The target is a CopG family transcriptional regulator from Chloroflexota.

Target sequence: MTTATETLTIRLPAAAAHRLRRIAEIVHRPVDEIIAETLRAGLPPLLEDVPVAFRADLALLEPMPSAELQQHLRAKMNSAQVARYDALLAANSAGMLDEAGQKELAVLRAEADRLMFRKAYAALLLKWRGERIPTLAELETEK

Starting binder sequence: RRRRRRRRRFSREEEEALAEAYMRYHGRDEPDEEAVRLAFFLVSFIFQLFGDDYGPDDIDSDEDLEALFEEIMEFLR

Folding the sequences together gives this model.
């Protein structure tokens, strides 16, 4: 029987440690469960939570310097791809897409998802490094 | 008195609404397991990235949530 667990040793302010112990006593739950639940609710998903098809692609961003991550955060589909994707989406909504069109839509959809995941993960890595990321308003102005 | 700033974690119902908006945005009629995971991951990232951009009253309905999602997808794309 093998269970994959790890022990982390951390230092907490005395007040925080006291609060955790008091809560654990009140709710009848171990402190480690309370900490794990709190971290899950407060942290973004890890790469291991991402569908497997995208993990290798996103992992490539992890060693990148912050300047390179900033470039990935700002990457966009070119206008021809956007126009084609939007046309295929409109045709699909109208029930006018044949099998070849459905295959093309699936390809562009996957590429759009991949781009969006890269942008989001690049921004997440920057945030975790303690760096400022652009707001939605700032990204809109850059268009 | 001023309201405290709300944490930007979606409820289960809000996550389901966003997953449905994601499916509609991508022209999918029924979610599969991968599409649902994609939607939840993107929603989680969106709130980690942009949660400070709106207050507790900006998201009052599923329509508000869908409109916000579509706006973010347009800029991320």
């Amino acid at each position: 029987m093998t269970t994959a667990t790890e022990t982390l040793t951390i230092r907490l302010p005395a007040a925080a440690a006291h609060r955790l112990r008091r809560i654990a006593e009140i709710v009848h739950r171990p402190v480690d469960e309370i900490i794990a639940e709190t971290l899950r609710a407060g942290l973004p998903p890890l790469l291991e939570d991402v569908p497997v098809a995208f993990r290798a692609d996103l992992a490539l961003l992890e060693p990148m310097p912050s300047a390179e991550l900033q470039q990935h955060l700002r990457a966009k589909m070119n206008s021809a791809q956007v126009a084609r994707y939007d046309a295929l989406l409109a045709a699909n909504s109208a029930g006018m897409l044949d099998e070849a069109g459905q295959k093309e839509l699936a390809v562009l959809r996957a590429e759009a998802d991949r781009l969006m995941f890269r942008k989001a993960y690049a921004a997440l890595l920057l945030k975790w490094r303690g760096e400022r990321i652009p707001t939605l308003a700032e990204l809109e102005t850059e268009k | 008195r001023r309201r405290r700033r709300r944490r930007r974690r979606f409820s289960r119902e809000e996550e389901e609404a966003l997953a449905e908006a994601y499916m509609r945005y991508h022209g999918r009629d029924e979610p599969d397991e991968e599409a649902v995971r994609l939607a939840f991951f993107l929603v989680s990232f969106i709130f980690q990235l942009f949660g400070d951009d709106y207050g507790p009253d900006d998201i009052d309905s599923d329509e508000d949530l869908e409109a916000l999602f579509e706006e973010i997808m347009e800029f991320l794309r």

All structures and binding outcomes here are computed predictions, not measurements.

## Variant 1: positions 26 and 49

Problem: The reference, meaning the best design so far, is the starting binder, which has no reliable pose and so no contacts to read. If we swap histidine 26 to phenylalanine in its first helix and leucine 49 to valine in its second, does the predicted hold change?

Solution: Not really. The pose remains uncertain, and neither swap is kept.

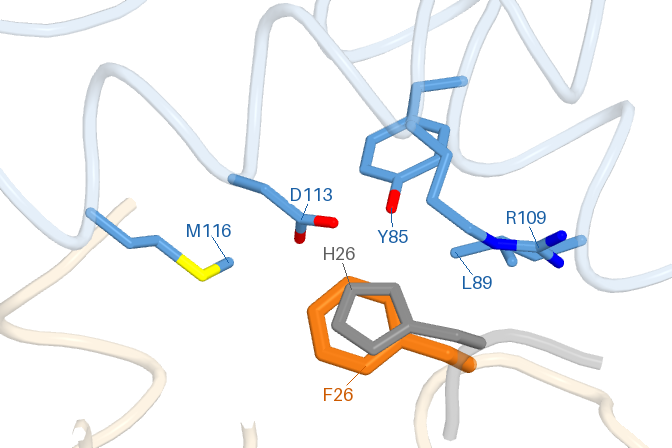
Histidine 26 to phenylalanine, with the old side chain gray, the new one orange, and target residues including Tyr85 and Arg109 blue. Here and below, any dashes link polar atoms that lie close in one sampled model; the text counts only contacts that most of the models share.

## Variant 2: positions 26 and 38

Problem: This variant swaps histidine 26 to asparagine and, in the second helix, leucine 38 to isoleucine. Neither has known contacts. Is it predicted to be at least as good as the reference?

Solution: Yes, it roughly matches it. With the binder still unplaced, the tie says little about either position, and the reference stays.

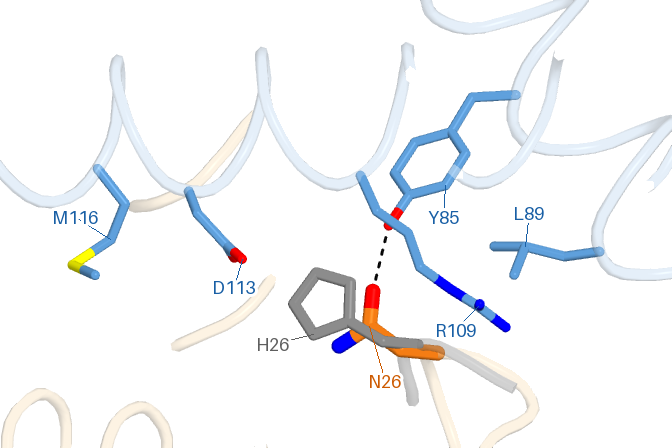
Histidine 26 to asparagine, with target residues Tyr85, Arg109 and Asp113.

## Variant 3: positions 49 and 74

Problem: After swapping leucine 49 to valine and, in the third helix, glutamate 74 to serine, both without known contacts, does predicted binding go down?

Solution: No, it goes up, and both swaps enter the reference. A pose emerges: Val49 rests against the target's Ala123 and Leu124 and makes a backbone hydrogen bond with its Lys127, while Ser74 makes one with the target's Lys76. A compact hydrophobic residue plausibly suits that nonpolar patch, but valine brought no gain alongside Phe26, so it cannot claim the credit alone.

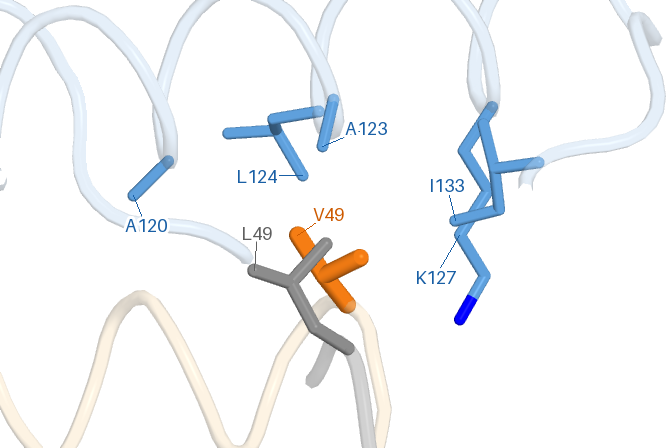
Leucine 49 to valine, with target residues Ala123, Leu124 and Lys127.

## Variant 4: positions 38 and 42

Problem: In the second helix, Leu38 touches the target's Pro51, Phe54, Asp113 and Phe117, and Leu42 touches its Met116 and Phe117. If we swap leucine 38 to isoleucine and leucine 42 to arginine, does the modelled hold change?

Solution: Yes, it weakens greatly, and the pose becomes unreliable. Placing a charge against methionine and phenylalanine is a likely cost, though the isoleucine may contribute.

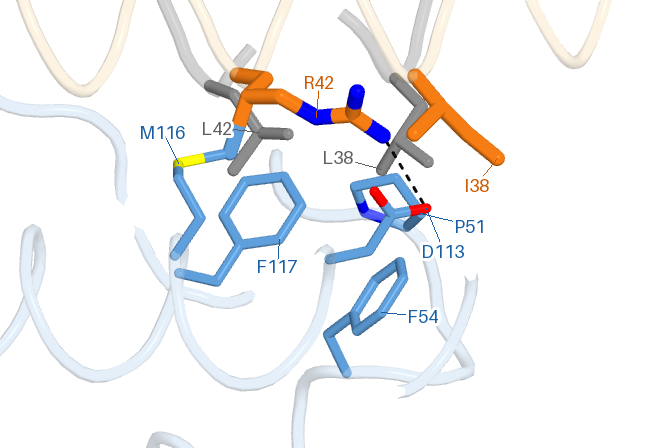
Leucine 38 to isoleucine and leucine 42 to arginine, with target residues Phe54, Met116 and Phe117.

## Variant 5: positions 27 and 75

Problem: The binder's loop residue Gly27 makes a backbone hydrogen bond with the target's Asn92. Phe75, in the third helix, nestles among the target's Leu73, Met116, Lys119, Ala120, Leu136 and Leu139, with a backbone hydrogen bond to Lys119. Is swapping glycine 27 to tyrosine and phenylalanine 75 to aspartate predicted to match the reference?

Solution: No, it falls far short, with no dependable pose. Aspartate probably cannot replace a ring in this oily pocket, and the loop may also need glycine's flexibility.

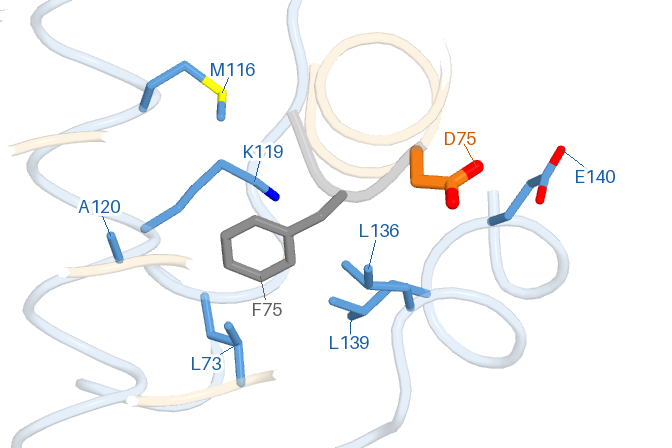
Phenylalanine 75 to aspartate, with target residues Leu73, Lys119, Leu136 and Leu139.

## Variant 6: positions 71 and 77

Problem: Glu71, in the third helix, leans on the target's Leu136, and the binder's terminal Arg77 forms a salt bridge with the target's Asp86. After swapping glutamate 71 to proline and arginine 77 to aspartate, does predicted binding drop?

Solution: Yes, it drops. Pro71 still meets Leu136, but Asp77 only grazes the target's Lys76, and contacts shift elsewhere. Reversing the charge removes the salt bridge, a plausible cause, while proline may strain the helix.

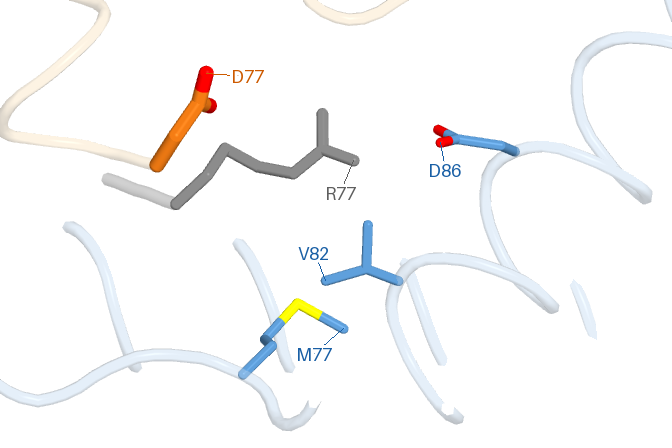
Arginine 77 to aspartate, with target residues Met77, Val82 and Asp86.

## Variant 7: positions 72 and 74

Problem: In the third helix, Ile72 brushes the target's Met116, and Ser74 has its backbone hydrogen bond with the target's Lys76. If we swap isoleucine 72 to methionine and serine 74 to lysine, does the predicted hold differ?

Solution: Yes, it loosens. Met72 finds no lasting partner, and Lys74 makes its backbone bond with the target's Lys143 instead. A positive side chain may sit poorly near those lysines, though the two swaps cannot be separated.

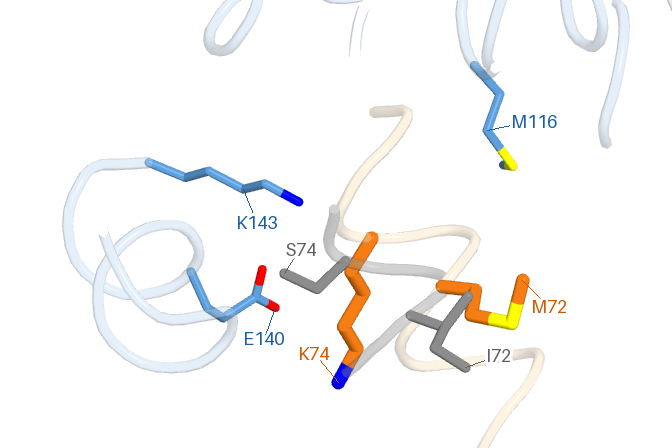
Isoleucine 72 to methionine and serine 74 to lysine, with target residues Met116, Glu140 and Lys143.

## Variant 8: positions 42 and 75

Problem: The binder's Leu42 covers the target's Met116 and Phe117, and its Phe75 fills the pocket by the target's Leu73. Does swapping leucine 42 to tyrosine and phenylalanine 75 to leucine keep predicted binding up to the reference?

Solution: No, it falls far below, and the binder has no clear placement. Neither swap adds charge, so shape may matter: tyrosine could crowd its site, and leucine could underfill the pocket.

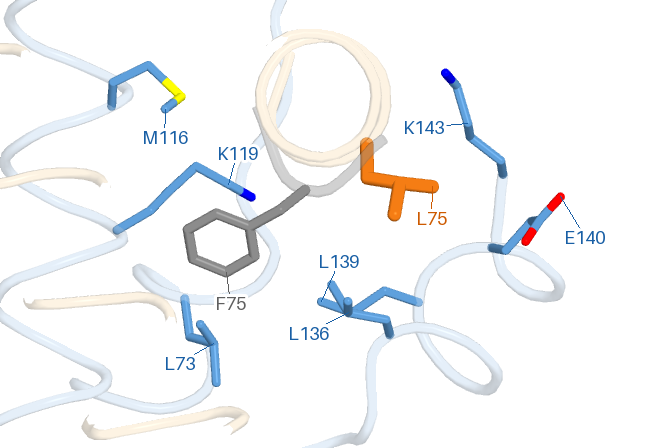
Phenylalanine 75 to leucine, with target residues Leu73, Met116, Leu136 and Leu139.

## Variant 9: positions 50 and 71

Problem: Phe50, in the second helix, lies against the target's Leu136 and Leu139, and the binder's Glu71 also touches Leu136. After swapping phenylalanine 50 to arginine and glutamate 71 to serine, does computed binding decline?

Solution: Yes, it declines, and the pose is no longer trustworthy. Both swaps probably take nonpolar cover away from Leu136, one by adding charge and the other by shortening the side chain.

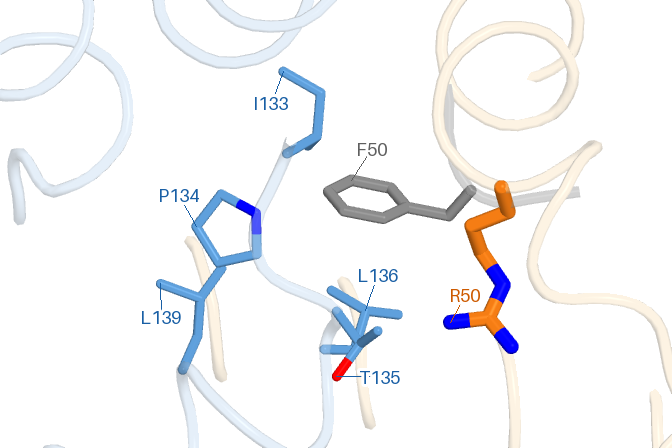
Phenylalanine 50 to arginine, with target residues Leu136 and Leu139.

## Variant 10: positions 50 and 77

Problem: If we swap phenylalanine 50 to glutamine, beside the target's Leu136 and Leu139, and arginine 77 to histidine, at the salt bridge with its Asp86, does the predicted hold change?

Solution: Yes, it weakens sharply, and no reliable pose remains. Polar glutamine is a poor partner for leucines, and histidine is shorter than arginine and mostly uncharged. Either could explain the loss.

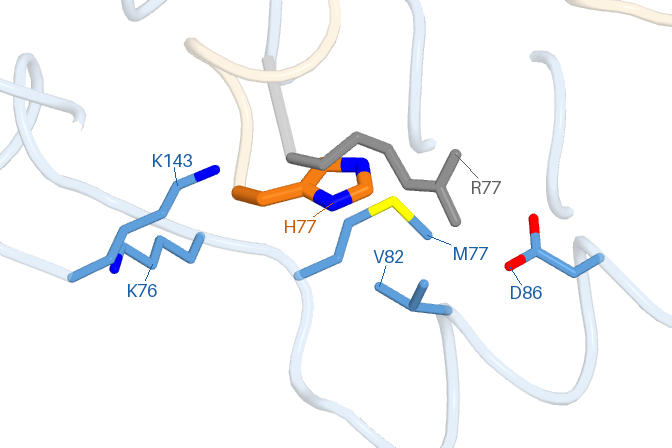
Arginine 77 to histidine, with target residues Val82 and Asp86.

## Variant 11: positions 25 and 41

Problem: Tyr25, in the first helix, skims the target's Leu89, and Phe41, in the second, contacts its Asp49 and Phe117. Is swapping tyrosine 25 to aspartate and phenylalanine 41 to methionine predicted to equal the reference?

Solution: Yes, and it surpasses it, so both swaps are carried forward. Asp25 still only skims Leu89, while Met41 keeps the ring's partners and adds the target's Pro45 and Val50. The binder's Arg28 gains a salt bridge with the target's Asp113, though its His26 stops resting on the target's Arg109. A flexible chain may follow this surface better than a ring, but the gain belongs to the pair.

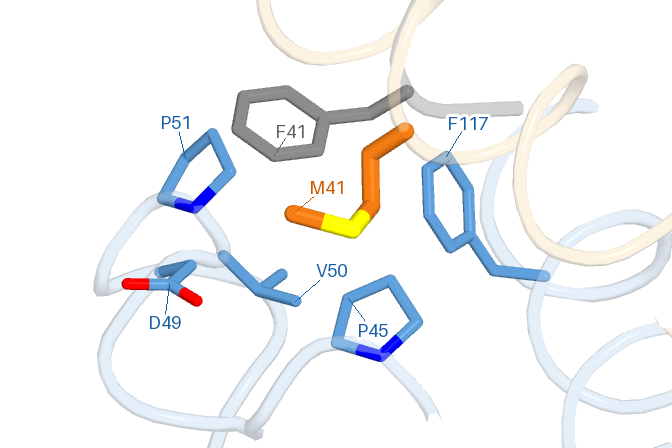
Phenylalanine 41 to methionine, with target residues Pro45, Asp49, Val50 and Phe117.

## Variant 12: positions 23 and 37

Problem: Met23, in the first helix, has no persistent target contact, and Arg37, in the second, just reaches the target's Asp49. After swapping methionine 23 to leucine and arginine 37 to glutamine, does predicted binding fall?

Solution: No, it rises, and this becomes the reference. Neither new residue touches the target consistently, and the binder's Arg28 loses its salt bridge, so the contacts do not explain the gain.

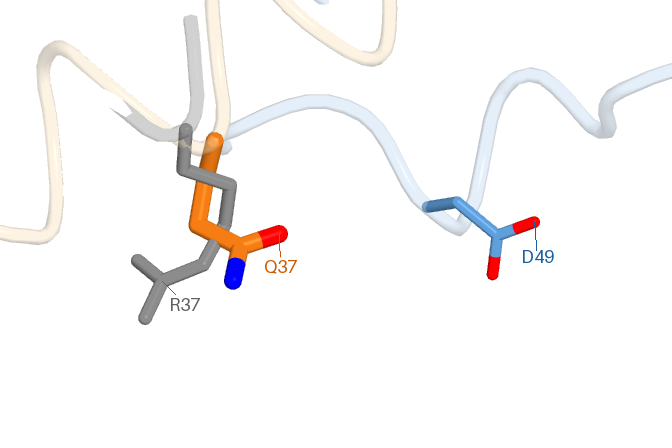
Arginine 37 to glutamine, with target residue Asp49.

## Variant 13: positions 45 and 46

Problem: In the second helix, Phe45 sits among the target's Pro45, Val50, Phe117, Ala120, Tyr121 and Leu124, while Ile46 grazes Ala120. If we swap phenylalanine 45 to leucine and isoleucine 46 to arginine, does the modelled hold differ?

Solution: Yes, it is much weaker, with no settled pose. Leucine may not reach far enough into the pocket, or arginine may bring a charge into hydrophobic surroundings.

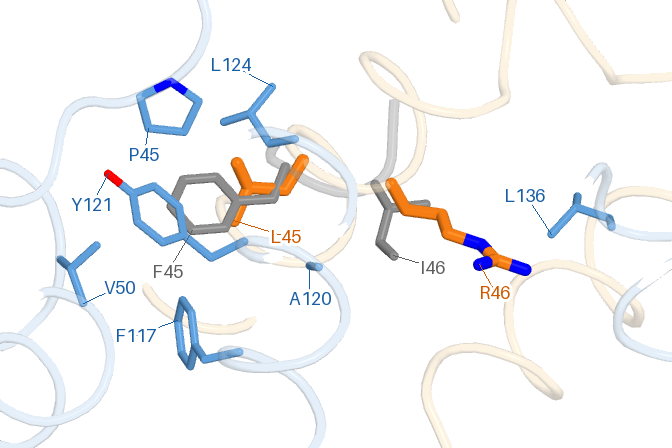
Phenylalanine 45 to leucine and isoleucine 46 to arginine, with target residues Phe117, Ala120, Tyr121 and Leu124.

## Variant 14: positions 28 and 45

Problem: The binder's loop residue Arg28 lies against the target's Arg109 despite their like charges, and its Phe45 occupies the pocket just described. Is swapping arginine 28 to leucine and phenylalanine 45 to methionine predicted to do as well as the reference?

Solution: Yes, it about matches it, and the reference stays. Leu28 touches Arg109 without the repulsion, and Met45 keeps all the ring's partners except Val50, which the binder's Met41 picks up. The binder's His26 shifts from the target's Tyr85 toward Arg109 and Asp113. The pocket seems to accept a long nonpolar chain, although a gain and a loss could be cancelling.

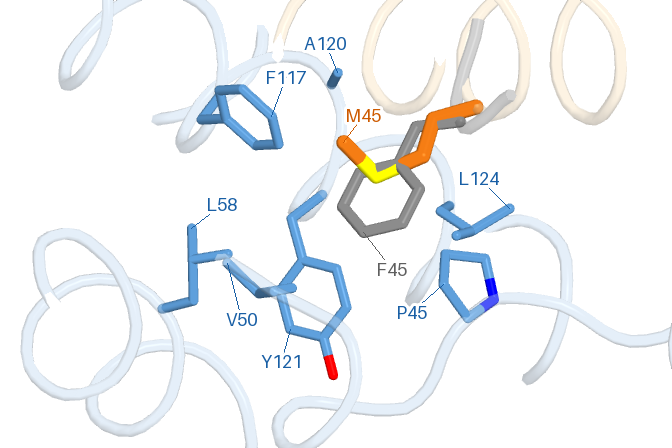
Phenylalanine 45 to methionine, with target residues Pro45, Phe117, Tyr121 and Leu124.

## Variant 15: positions 38 and 41

Problem: The binder's Leu38 touches the target's Pro51, Phe54 and Phe117, and its Met41 touches the target's Pro45, Asp49 and Phe117. After swapping leucine 38 to phenylalanine and methionine 41 to leucine, does predicted binding go down?

Solution: No, it stays level, and neither swap is kept. Phe38 trades the target's Pro51 for Asp113, and Leu41 retains methionine's partners and adds Val50. Both sites appear to allow some variety in hydrophobic shape.

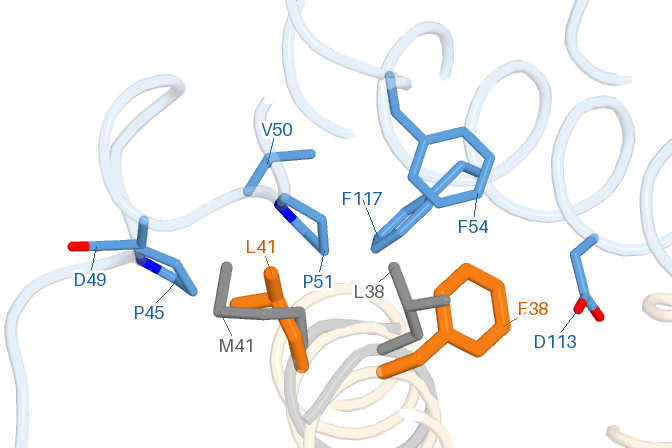
Leucine 38 to phenylalanine and methionine 41 to leucine, with target residues Pro45, Phe54 and Phe117.

## Variant 16: positions 50 and 75

Problem: The binder's Phe50 and Phe75 share the target's Leu136 and Leu139, and Phe75 also reaches its Leu73 and Lys119. If we swap phenylalanine 50 to methionine and phenylalanine 75 to glutamine, does the predicted hold change?

Solution: Yes, it weakens greatly. Met50 hardly reaches Leu136. Gln75 keeps the two shared leucines and hydrogen bonds with the target's Glu140, but loses Leu73 and Lys119. The new bond apparently cannot repay the packing of two rings.

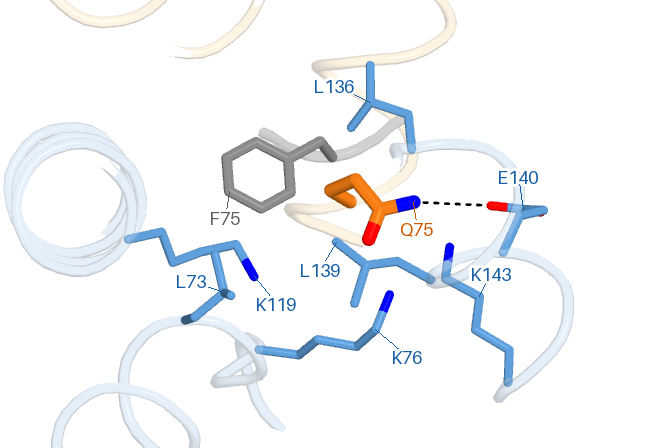
Phenylalanine 75 to glutamine, with target residues Leu73, Lys119, Leu136 and Glu140.

## Variant 17: positions 9 and 10

Problem: Arg9 and Phe10, in the binder's opening loop, make no regular contact with the target. Does swapping arginine 9 to isoleucine and phenylalanine 10 to leucine meet the reference's predicted standard?

Solution: Yes, it roughly ties, leaving the reference in place. Ile9 meets the target's Ala41, and Leu10 makes a backbone hydrogen bond with its Arg40. Contacts from a probably mobile tail seem to add little.

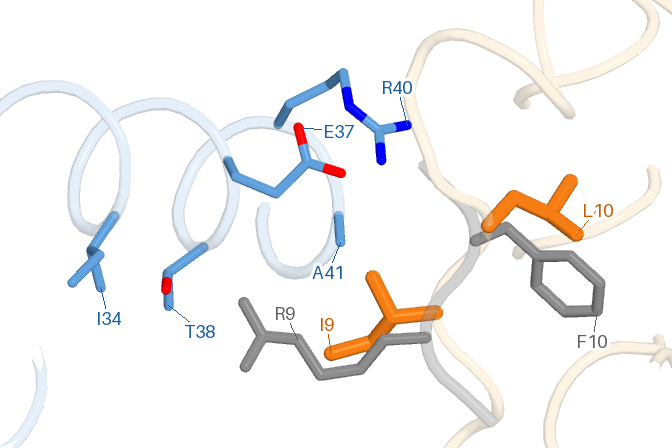
Arginine 9 to isoleucine and phenylalanine 10 to leucine, with target residues Arg40 and Ala41.

## Variant 18: positions 11 and 26

Problem: The binder's loop residue Ser11 has no stable target partner. Its His26 rests on and hydrogen bonds with the target's Tyr85, and makes a backbone bond with the target's Arg109. After swapping serine 11 to alanine and histidine 26 to arginine, does computed binding drop?

Solution: Yes, it drops, despite added contacts elsewhere. Ala11 remains unengaged, and Arg26 keeps histidine's contacts except the hydrogen bond to Tyr85. That loss, or positive charge near Arg109, may be responsible, though the serine could matter to the binder's own fold.

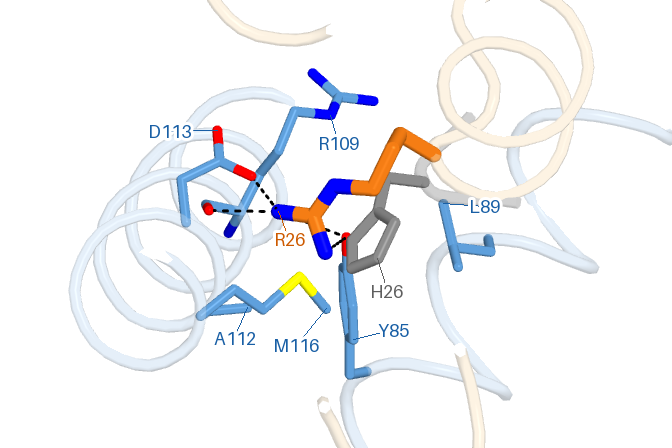
Histidine 26 to arginine, with target residues Tyr85, Arg109 and Asp113.

## Variant 19: positions 50 and 76

Problem: The binder's Phe50 spans the target's Leu136 and Leu139, and Leu76, in its third helix, touches the target's Met116. If we swap phenylalanine 50 to leucine and leucine 76 to methionine, does the predicted hold differ?

Solution: Yes, it is far weaker. Met76 keeps Met116, but Leu50 reaches only Leu136, and the binder's Ser74 loses a backbone hydrogen bond with the target's Lys143. Every variant replacing Phe50 fares worse, which suggests that the broad ring matters, although each carries a second swap.

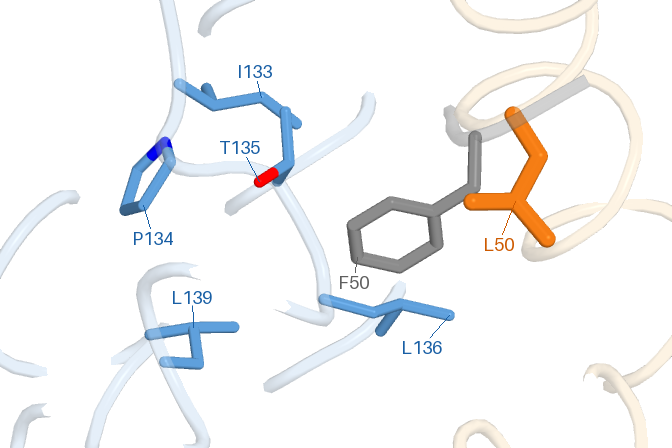
Phenylalanine 50 to leucine, with target residues Leu136 and Leu139.

## What this target wants

The best design overall is variant 12, predicted to bind far better than the start and with a well-defined interface. It carries Leu23, Asp25, Gln37, Met41, Val49 and Ser74.

Final binder sequence: RRRRRRRRRFSREEEEALAEAYLRDHGRDEPDEEAVQLAFMLVSFIFQVFGDDYGPDDIDSDEDLEALFEEIMSFLR

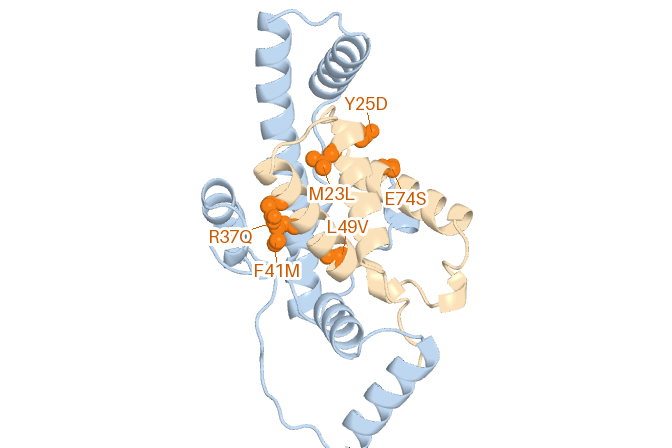
The final complex, with the target pale blue, the binder pale orange, and side chains that differ from the start as orange spheres.

The predictions favor a hydrophobic face on the binder's second helix. Positions 38, 41, 42 and 45 surround the target's Phe117, and Val49 extends the face to its Ala123 and Leu124. There appears to be room for leucine or phenylalanine at 38, methionine or leucine at 41, and phenylalanine or methionine at 45, while 42 is best left as leucine. They also favor phenylalanine at both 50 and 75, covering the target's Leu136 and Leu139, with the binder's Glu71 and Leu76 packing nearby.

Around this core, the favored design pairs the binder's Glu15, Asp52 and Arg77 in salt bridges with the target's Arg40, Lys127 and Asp86, respectively. The binder's Tyr22 hydrogen bonds with the target's Asp113, His26 with its Tyr85, and Ser74 with its Glu140 and Lys143. Glu15, Tyr22 and Asp52 are untested by any swap.

Because swaps come in pairs, single-position lessons remain inferences. With that caution, the predictions favor avoiding charge at binder positions 42 and 46, smaller or polar replacements for the rings at 50 and 75, positive side chains at 26 and 74, and loss of the positive charge at 77.